# Fitting a nanobody to an FHA domain

How can a binder grip a surface where oily side chains alternate with charged ones? The target, an FHA domain-containing protein from a Verrucomicrobiales bacterium, poses this problem along its strands.

Target: MRSRMGIQISYQFKGRWKIRQFGDNQVVIGRPNSQSSVDIDLSPDTTVSRLHARIWSDKGQFWVEDLDSRYGTTVNGGKLVGRTKVSNQDTIVIGETTVKVDDLPANE

Starting nanobody: QVQLQESGGGLVQAGGSLRLSCVASGRIDSSTVMVWFRQAPGKERKFVAAIDDEYAEYAESVKGRFTISRDNAKNTVHLQMNSLKPEDTAVYYCHSLDFATWKYYWGKGTQVTVSS

The predicted pose of the binder on its target:
């Protein structure tokens, strides 16, 4: 299957930021412990659940879903119920960490 | 709207140096993170380096060879690229991330070609 799209995730907590890139079509976000793993570890943010949310790409469309987190996930200020489409125009908040997904532009 | 314009690309031999510049049309403040990405032909766009007011991060592949810096008075970010390798050949894109306004922008890119 050739329709692989890279996922860029940018996030910031209390003025500290990170930018991550993933070749996979799914990114799991949380605050892991010895019995769990995630693709993005938001451990400085203690309001983030062990398995908090996931972001994935399907047919060129990004999605976000809350994984039954303790404090929830918001998209553009609204509490996320189920899953929703997202783009680089949307702001995702996981715990107190601001998260943005970005679609990497094609080479011109 | 912020517009980003890259410059300073070109052809250079391996081992050489280039300095890229990115000028922003809007104000760069403490909440703005300026980023360089690069995209080789047929490849995905990859993170290179990022900087806020003072703190910088680098991709492992460029650490020790590239230095990002910014001049807030001129709304400019620079990427000093030393010890260039053919693998550094790519279009380099300037990108801004503003977590206070929730706005993100991309430049149009500048070509860097490193010959062996």
């Amino acid at each position: 299957m050739r329709s692989r799209m890279g996922i860029q995730i940018s996030y910031q907590f209390k003025g500290r930021w990170k930018i991550r890139q993933f070749g996979d079509n799914q990114v799991v976000i949380g605050r892991p412990n010895s019995q769990s793993s995630v693709d993005i570890d938001l451990s400085p943010d203690t309001t983030v659940s062990r398995l908090h949310a996931r972001i994935w790409s399907d047919k060129g469309q990004f999605w976000v879903e809350d994984l039954d987190s303790r404090y929830g996930t918001t998209v553009n200020g609204g509490k996320l119920v189920g899953r929703t489409k997202v783009s680089n125009q949307d702001t995702i908040v996981i715990g107190e960490t601001t998260v943005k997904v970005d679609d990497l532009p094609a080479n011109e | 709207q912020v517009q980003l314009q890259e410059s300073g690309g070109g052809l250079v031999q391996a081992g050489g140096s280039l300095r890229l510049s990115c000028v922003a049309s809007g104000r760069i403040d403490s909440s703005t993170v300026m980023v360089w990405f690069r995209q080789a032909p047929g490849k995905e766009r990859k993170f290179v380096a990022a900087i806020d007011d003072e703190y910088a991060e680098y991709a492992e592949s460029v650490k020790g060879r590239f230095t990002i810096s910014r001049d807030n008075a001129k709304n400019t970010v620079h990427l000093q690229m030393n010890s260039l390798k053919p693998e550094d050949t790519a279009v380099y894109y300037c990108h801004s991330l503003d977590f206070a306004t929730w706005k993100y922008y991309w430049g149009k890119g500048t070509q860097v070609t490193v010959s062996s």

Every structure and binding outcome here is computed, not measured. Numbering runs sequentially along each chain, without an antibody scheme. Residues are the binder's unless marked as the target's, and each trial modifies the working design, the best so far.

## The loops around target W17

Q: Would V33→D/A50→P/Y55→K/Y104→L loosen the predicted grip?

A: Yes, and no reliable pose emerges. V33, A50 and Y55 all lay against target W17, while Y104 grazed target K100. Aspartate beside that ring, or lysine near target R16, may be unwelcome, but neither is tested alone.

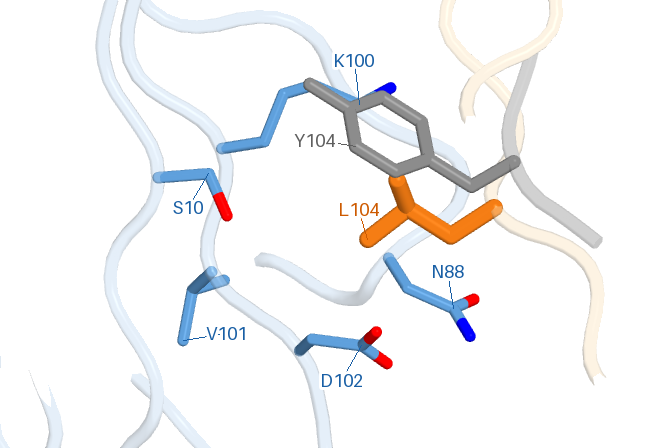
Y104→L overlaid on the earlier pose near target K100 and D102, with the old side chain gray, the new orange and target residues blue. Dashes in these pictures mark polar contacts in a single prediction; the text goes by what most predictions agree on, which may be fewer bonds.

Q: Does Y55→D/H95→L/W102→Y/Y104→S improve or worsen modelled binding?

A: It worsens it, leaving the pose uncertain. Y55 hydrogen-bonded to target R16, W102 rested on target T98, and the other two made only glancing contact. Shrinking three aromatic side chains plausibly costs contact surface.

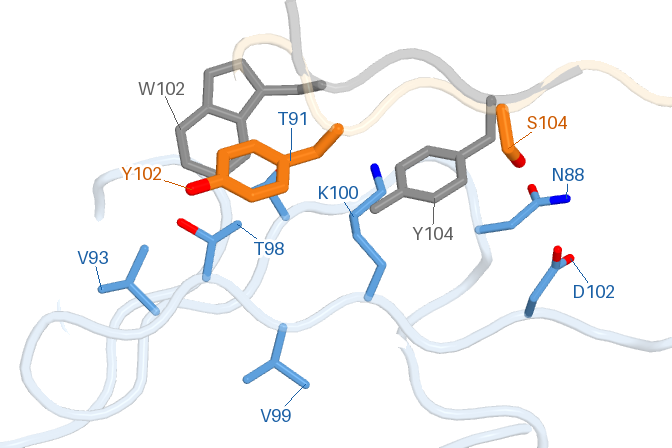
W102→Y/Y104→S overlaid on the earlier pose near target T98, K100 and D102.

Q: Does V33→T/I51→Y/D52→M/L97→A enhance predicted affinity?

A: No, it diminishes it, with no dependable pose. I51 and L97 were peripheral, but V33 and D52 both met target W17. Threonine is more polar than valine, and methionine cannot reproduce aspartate's hydrogen bond; either might matter.

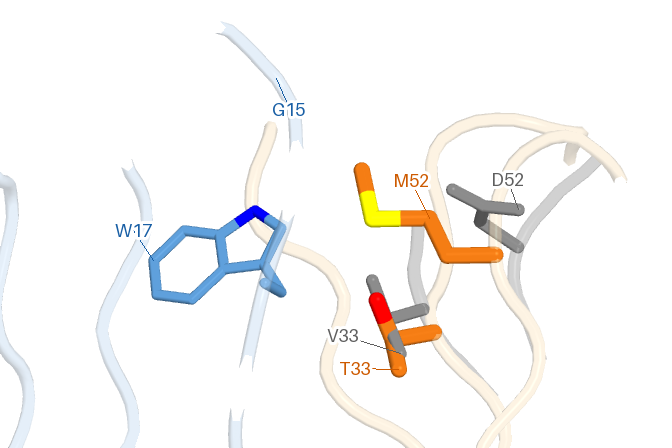
D52→M/V33→T beside target G15 and W17.

Q: True or false: A50→F/D52→G/L97→M weakens computed binding.

A: True, and the pose is unresolved. Phenylalanine may crowd target W17 where little A50 fitted, while glycine removes the neighboring side chain altogether.

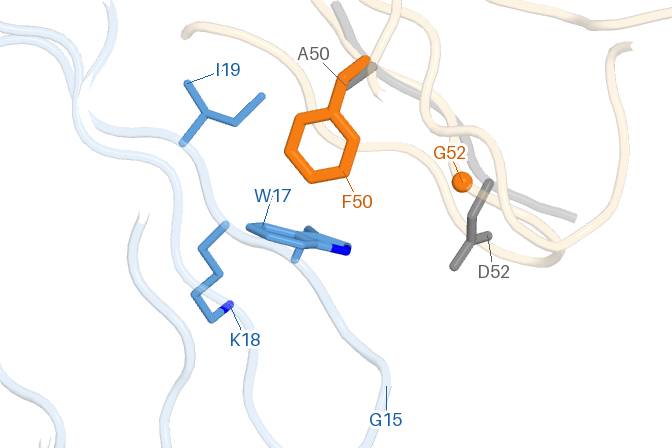
A50→F/D52→G near target W17, K18 and I19.

## CDR2 and CDR3 across the strands

Q: Would E57→D/F99→T/Y104→H be expected to lose grip?

A: No, the predicted grip tightens greatly, and this becomes the working design. In CDR2, the shorter D57 moves its salt bridge from target K18 to R20. In CDR3, T99 keeps only target W17 of the four residues phenylalanine touched, and H104 hydrogen-bonds to target D102.

The pose shifts too: W102 reaches target W17, while framework contacts with target G6 and N107 disappear. Smaller side chains may permit a better seating, though the three share the credit.

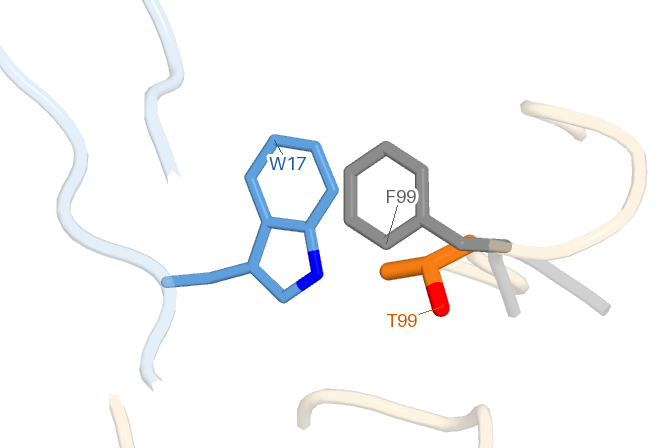
F99→T beside target W17, with the old binder laid onto the new pose.

Q: Is modelled binding better or worse with V33→N/Y55→Q/D57→A/W102→Y?

A: Far worse, without a trustworthy pose. Alanine cannot form the salt bridge to target R20. Tyrosine may also be too small to replace W102, which now spans target S10, W17, N88 and K100 and hydrogen-bonds to target D102.

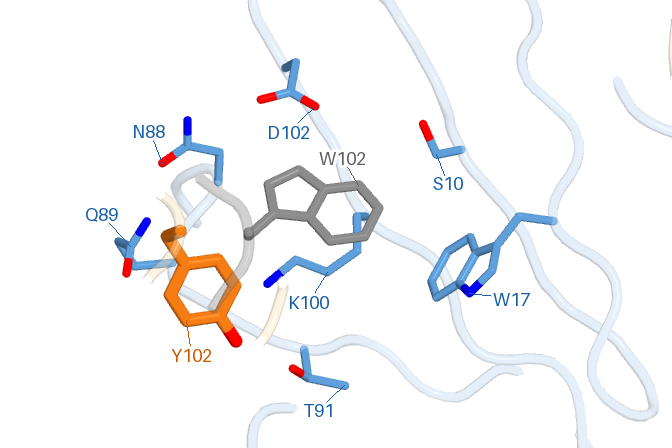
W102→Y overlaid on the earlier pose among target S10, W17, N88, K100 and D102.

Q: Does V33→L/D53→N/A56→P/A100→L raise predicted affinity?

A: Yes, and all four carry forward. In CDR1, the longer L33 reaches target I19 as well as W17, and D57 gains a hydrogen bond to the backbone of target I19. The other three make no steady contact, though they could shape their loops.

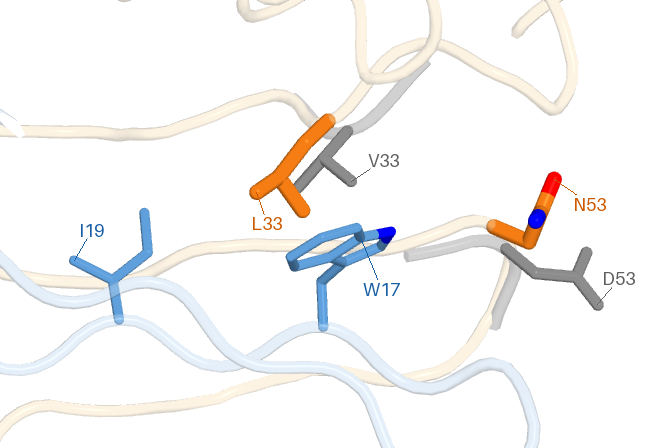
V33→L/D53→N with target W17 and I19.

Q: True or false: L33→I/N53→D/T99→Y/H104→L makes a weaker binder in the model.

A: True, much weaker. I33 and Y99 retain their predecessors' partners, and position 53 still has none. L104 trades a hydrogen bond for a greasy contact with charged target D102, and framework contacts rearrange. That trade looks unfavorable but does not clearly explain so large a loss.

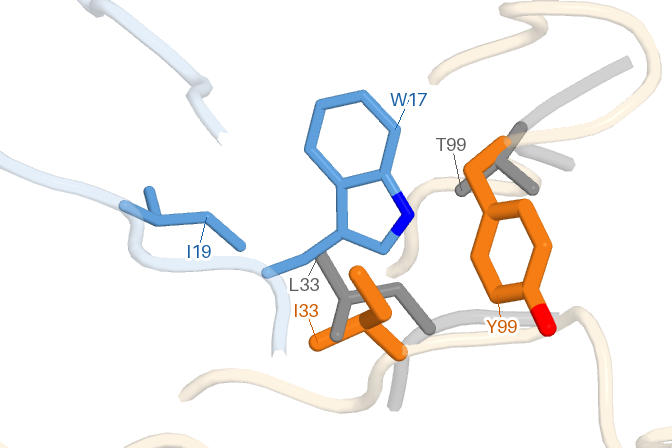
L33→I/T99→Y against target W17 and I19.

## The flanks of target R16 and W17

Q: Would Y55→R loosen the computed grip?

A: Yes, sharply. Arginine still lies against target R16, but framework R45 loses its backbone hydrogen bond to target Q21, and both it and F37 leave target P105, despite new contacts elsewhere. Tyrosine's neutral ring probably suits the target arginine better than a second positive charge does.

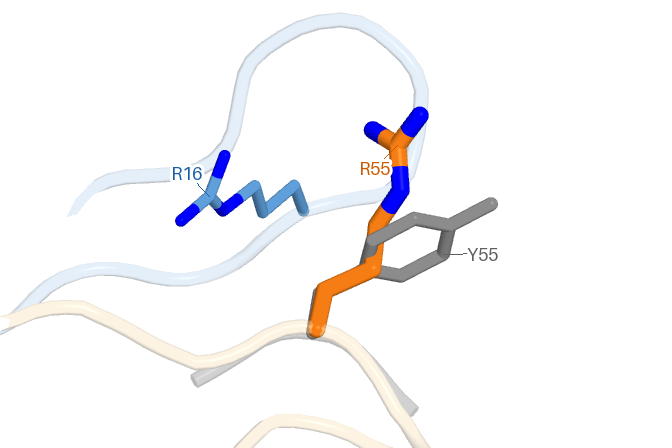
Y55→R beside target R16.

Q: Does D52→E/D57→F/T99→S/W102→Q help or hurt predicted binding?

A: It hurts badly, and no convincing pose remains. All four positions touched the target. Phenylalanine cannot pair with the charge of target R20, and glutamine lacks tryptophan's broad face.

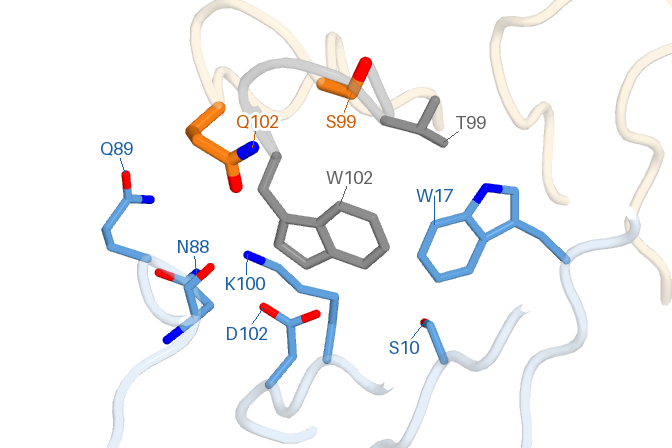
W102→Q/T99→S overlaid on the earlier pose near target W17, K100 and D102.

Q: Is modelled affinity enhanced by D52→Y/D57→Q/T99→F/W102→E?

A: No, it is greatly diminished, and the pose is undetermined. Q57 gives up the charge facing target R20, while E102 would put an acid near target D102. The blame cannot be divided among the four.

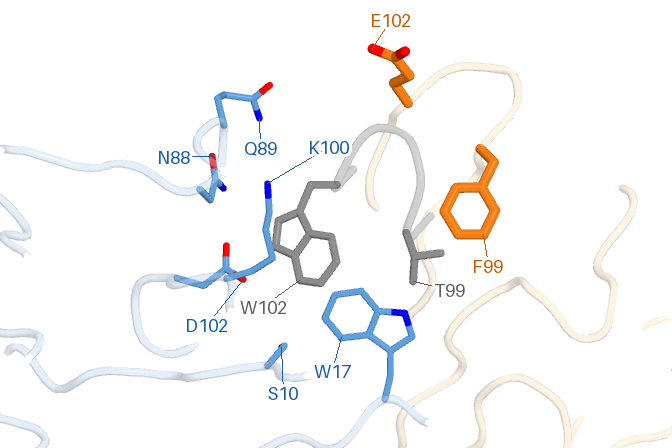
W102→E/T99→F overlaid on the earlier pose near target W17, K100 and D102.

Q: True or false: D52→F weakens predicted binding.

A: False, it strengthens it, and F52 joins the working design. Aspartate touched target W17 and hydrogen-bonded to its backbone. Phenylalanine forfeits that bond but covers both target G15 and W17. Glycine has no side chain, so it plausibly leaves room for a flat ring whose packing outweighs the lost bond.

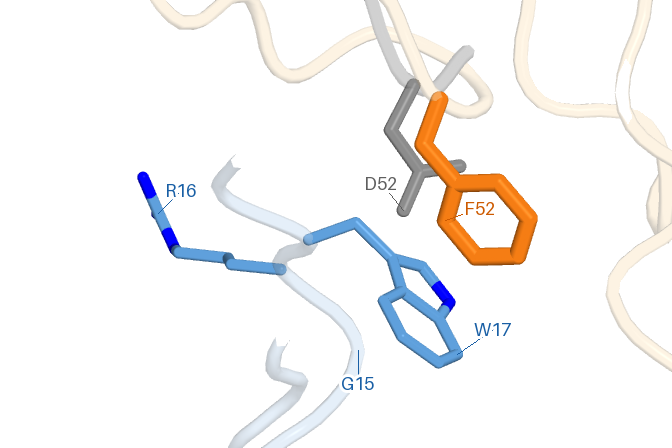
D52→F beside target G15, R16 and W17.

Q: Would T99→A/T101→I/W102→M cost grip in the model?

A: Yes, a great deal, with no secure pose. T101 only brushed target Q89, whereas T99 and W102 both met target W17. Alanine offers less surface, and methionine cannot supply tryptophan's hydrogen bond to target D102.

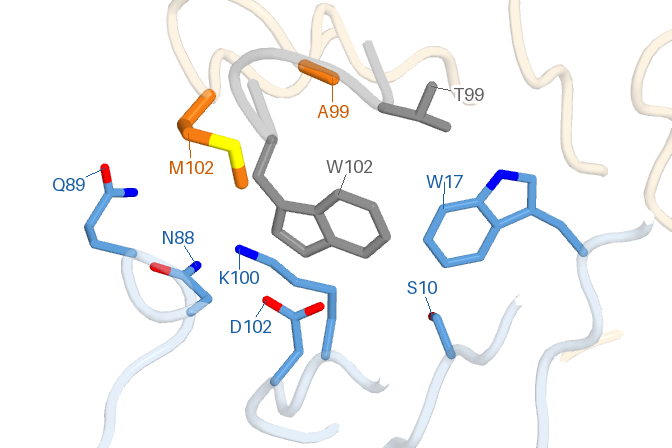
W102→M/T99→A overlaid on the earlier pose near target W17 and D102.

Q: Does L33→I/Y55→D/D57→W improve or worsen computed binding?

A: It worsens it severely, leaving the pose in doubt. Aspartate might seem suited to target R16, but it removes the ring that lay there. Meanwhile, bulky W57 replaces an acid that engaged target K18, I19 and R20.

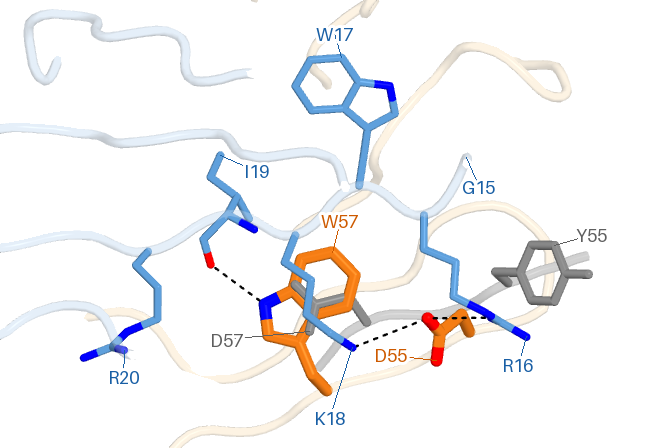
D57→W/Y55→D along target G15 through R20.

Q: Does F52→W/T99→Q/W102→Q increase predicted affinity?

A: No, affinity falls steeply and no firm pose is found. All three positions bordered target W17. Two polar amides and a larger ring probably fit it poorly, though their separate effects are unknown.

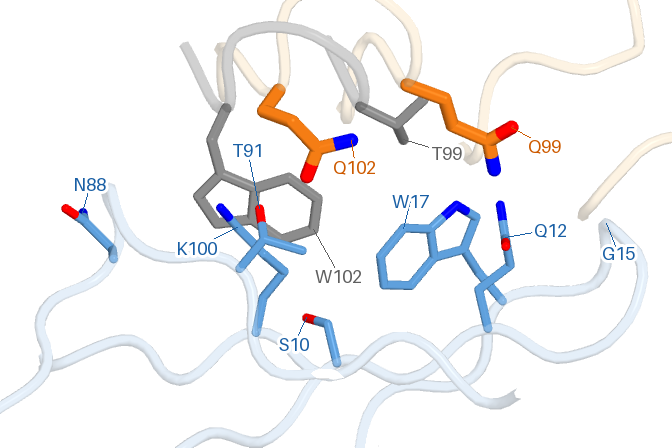
W102→Q/T99→Q near target S10, W17 and K100.

## CDR3 and its neighbors

Q: True or false: T99→S is predicted to weaken binding.

A: True, drastically, and the model no longer settles on a pose. Threonine rested against target W17, and serine lacks only its methyl group. That branch may supply close packing or steady the loop. The earlier trials that included S99 or A99 are consistent with this.

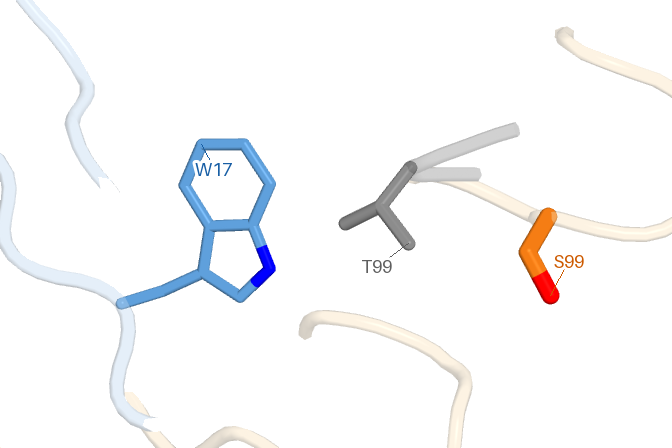
T99→S overlaid on the earlier pose beside target W17.

Q: Would F52→Y/Y55→W/Y58→V/T99→R slacken the modelled grip?

A: Yes, greatly, with no credible pose. Y58 only skimmed target R20, but the other three substitutions enlarge side chains lying against target G15, R16 or W17. Crowding is a reasonable guess.

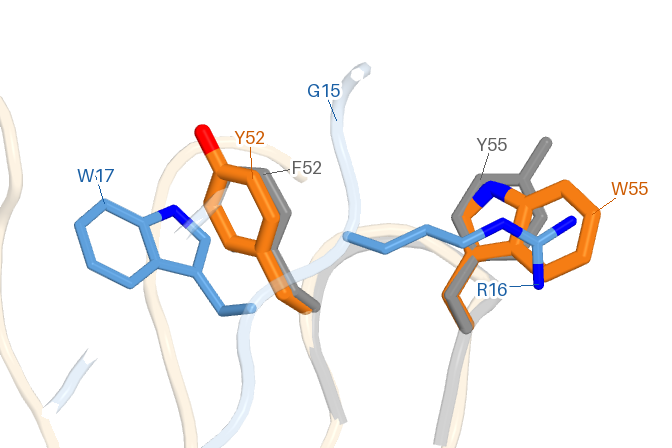
F52→Y/Y55→W overlaid on the earlier pose near target G15, R16 and W17.

Q: Does H104→N improve or worsen predicted binding?

A: Neither; it looks neutral, and H104 stays. Asparagine loses the hydrogen bond to target D102 and makes no steady contact, while L33 slips off target I19. That bond therefore seems dispensable, so its loss alone is unlikely to explain the earlier result involving H104→L.

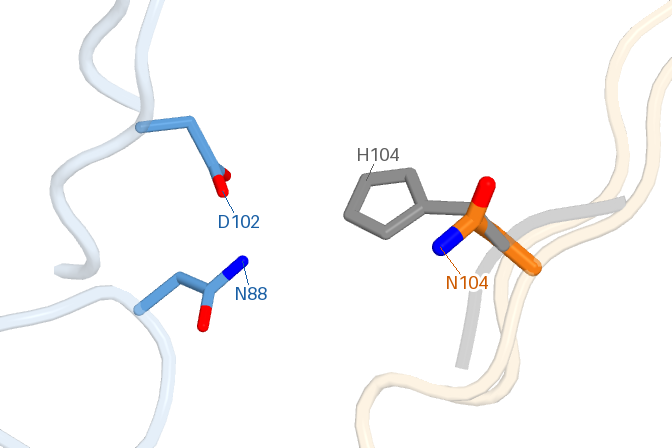
H104→N near target N88 and D102.

## The whole interface

The best design carries V33→L/D52→F/D53→N/A56→P/E57→D/F99→T/A100→L/Y104→H. Its predicted binding is far better than the starting design's, and its interface is modelled with confidence.

Final nanobody: QVQLQESGGGLVQAGGSLRLSCVASGRIDSSTLMVWFRQAPGKERKFVAAIFNEYPDYAESVKGRFTISRDNAKNTVHLQMNSLKPEDTAVYYCHSLDTLTWKHYWGKGTQVTVSS

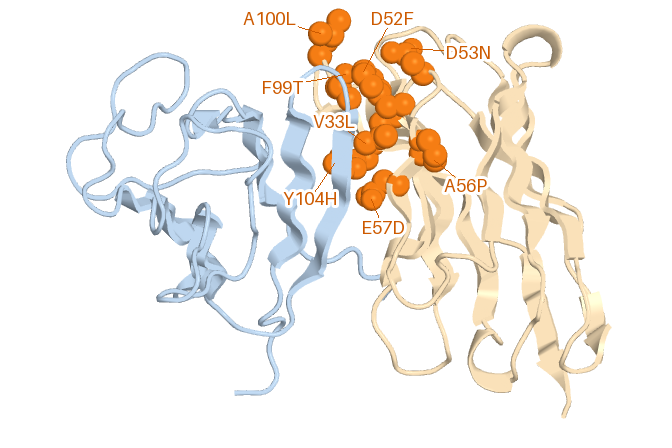
The final complex, with the target pale blue, the binder pale orange and side chains that differ from the start as orange spheres.

The predictions favor surrounding target W17 with closely fitted side chains: leucine at 33, phenylalanine at 52, threonine at 99 and tryptophan at 102. They also favor tyrosine at 55 against target R16 and a short acid at 57 facing target R20. Framework V35, F37, R45, F47 and W106 complete the contact around target I19, Q21 and P105. Position 104 accepts polar histidine or asparagine.

Single substitutions give the firmest evidence: phenylalanine beats aspartate at 52, while arginine at 55 and serine at 99 are changes to avoid. Replacing D57 or W102 also looks risky, although that was tested only alongside other substitutions.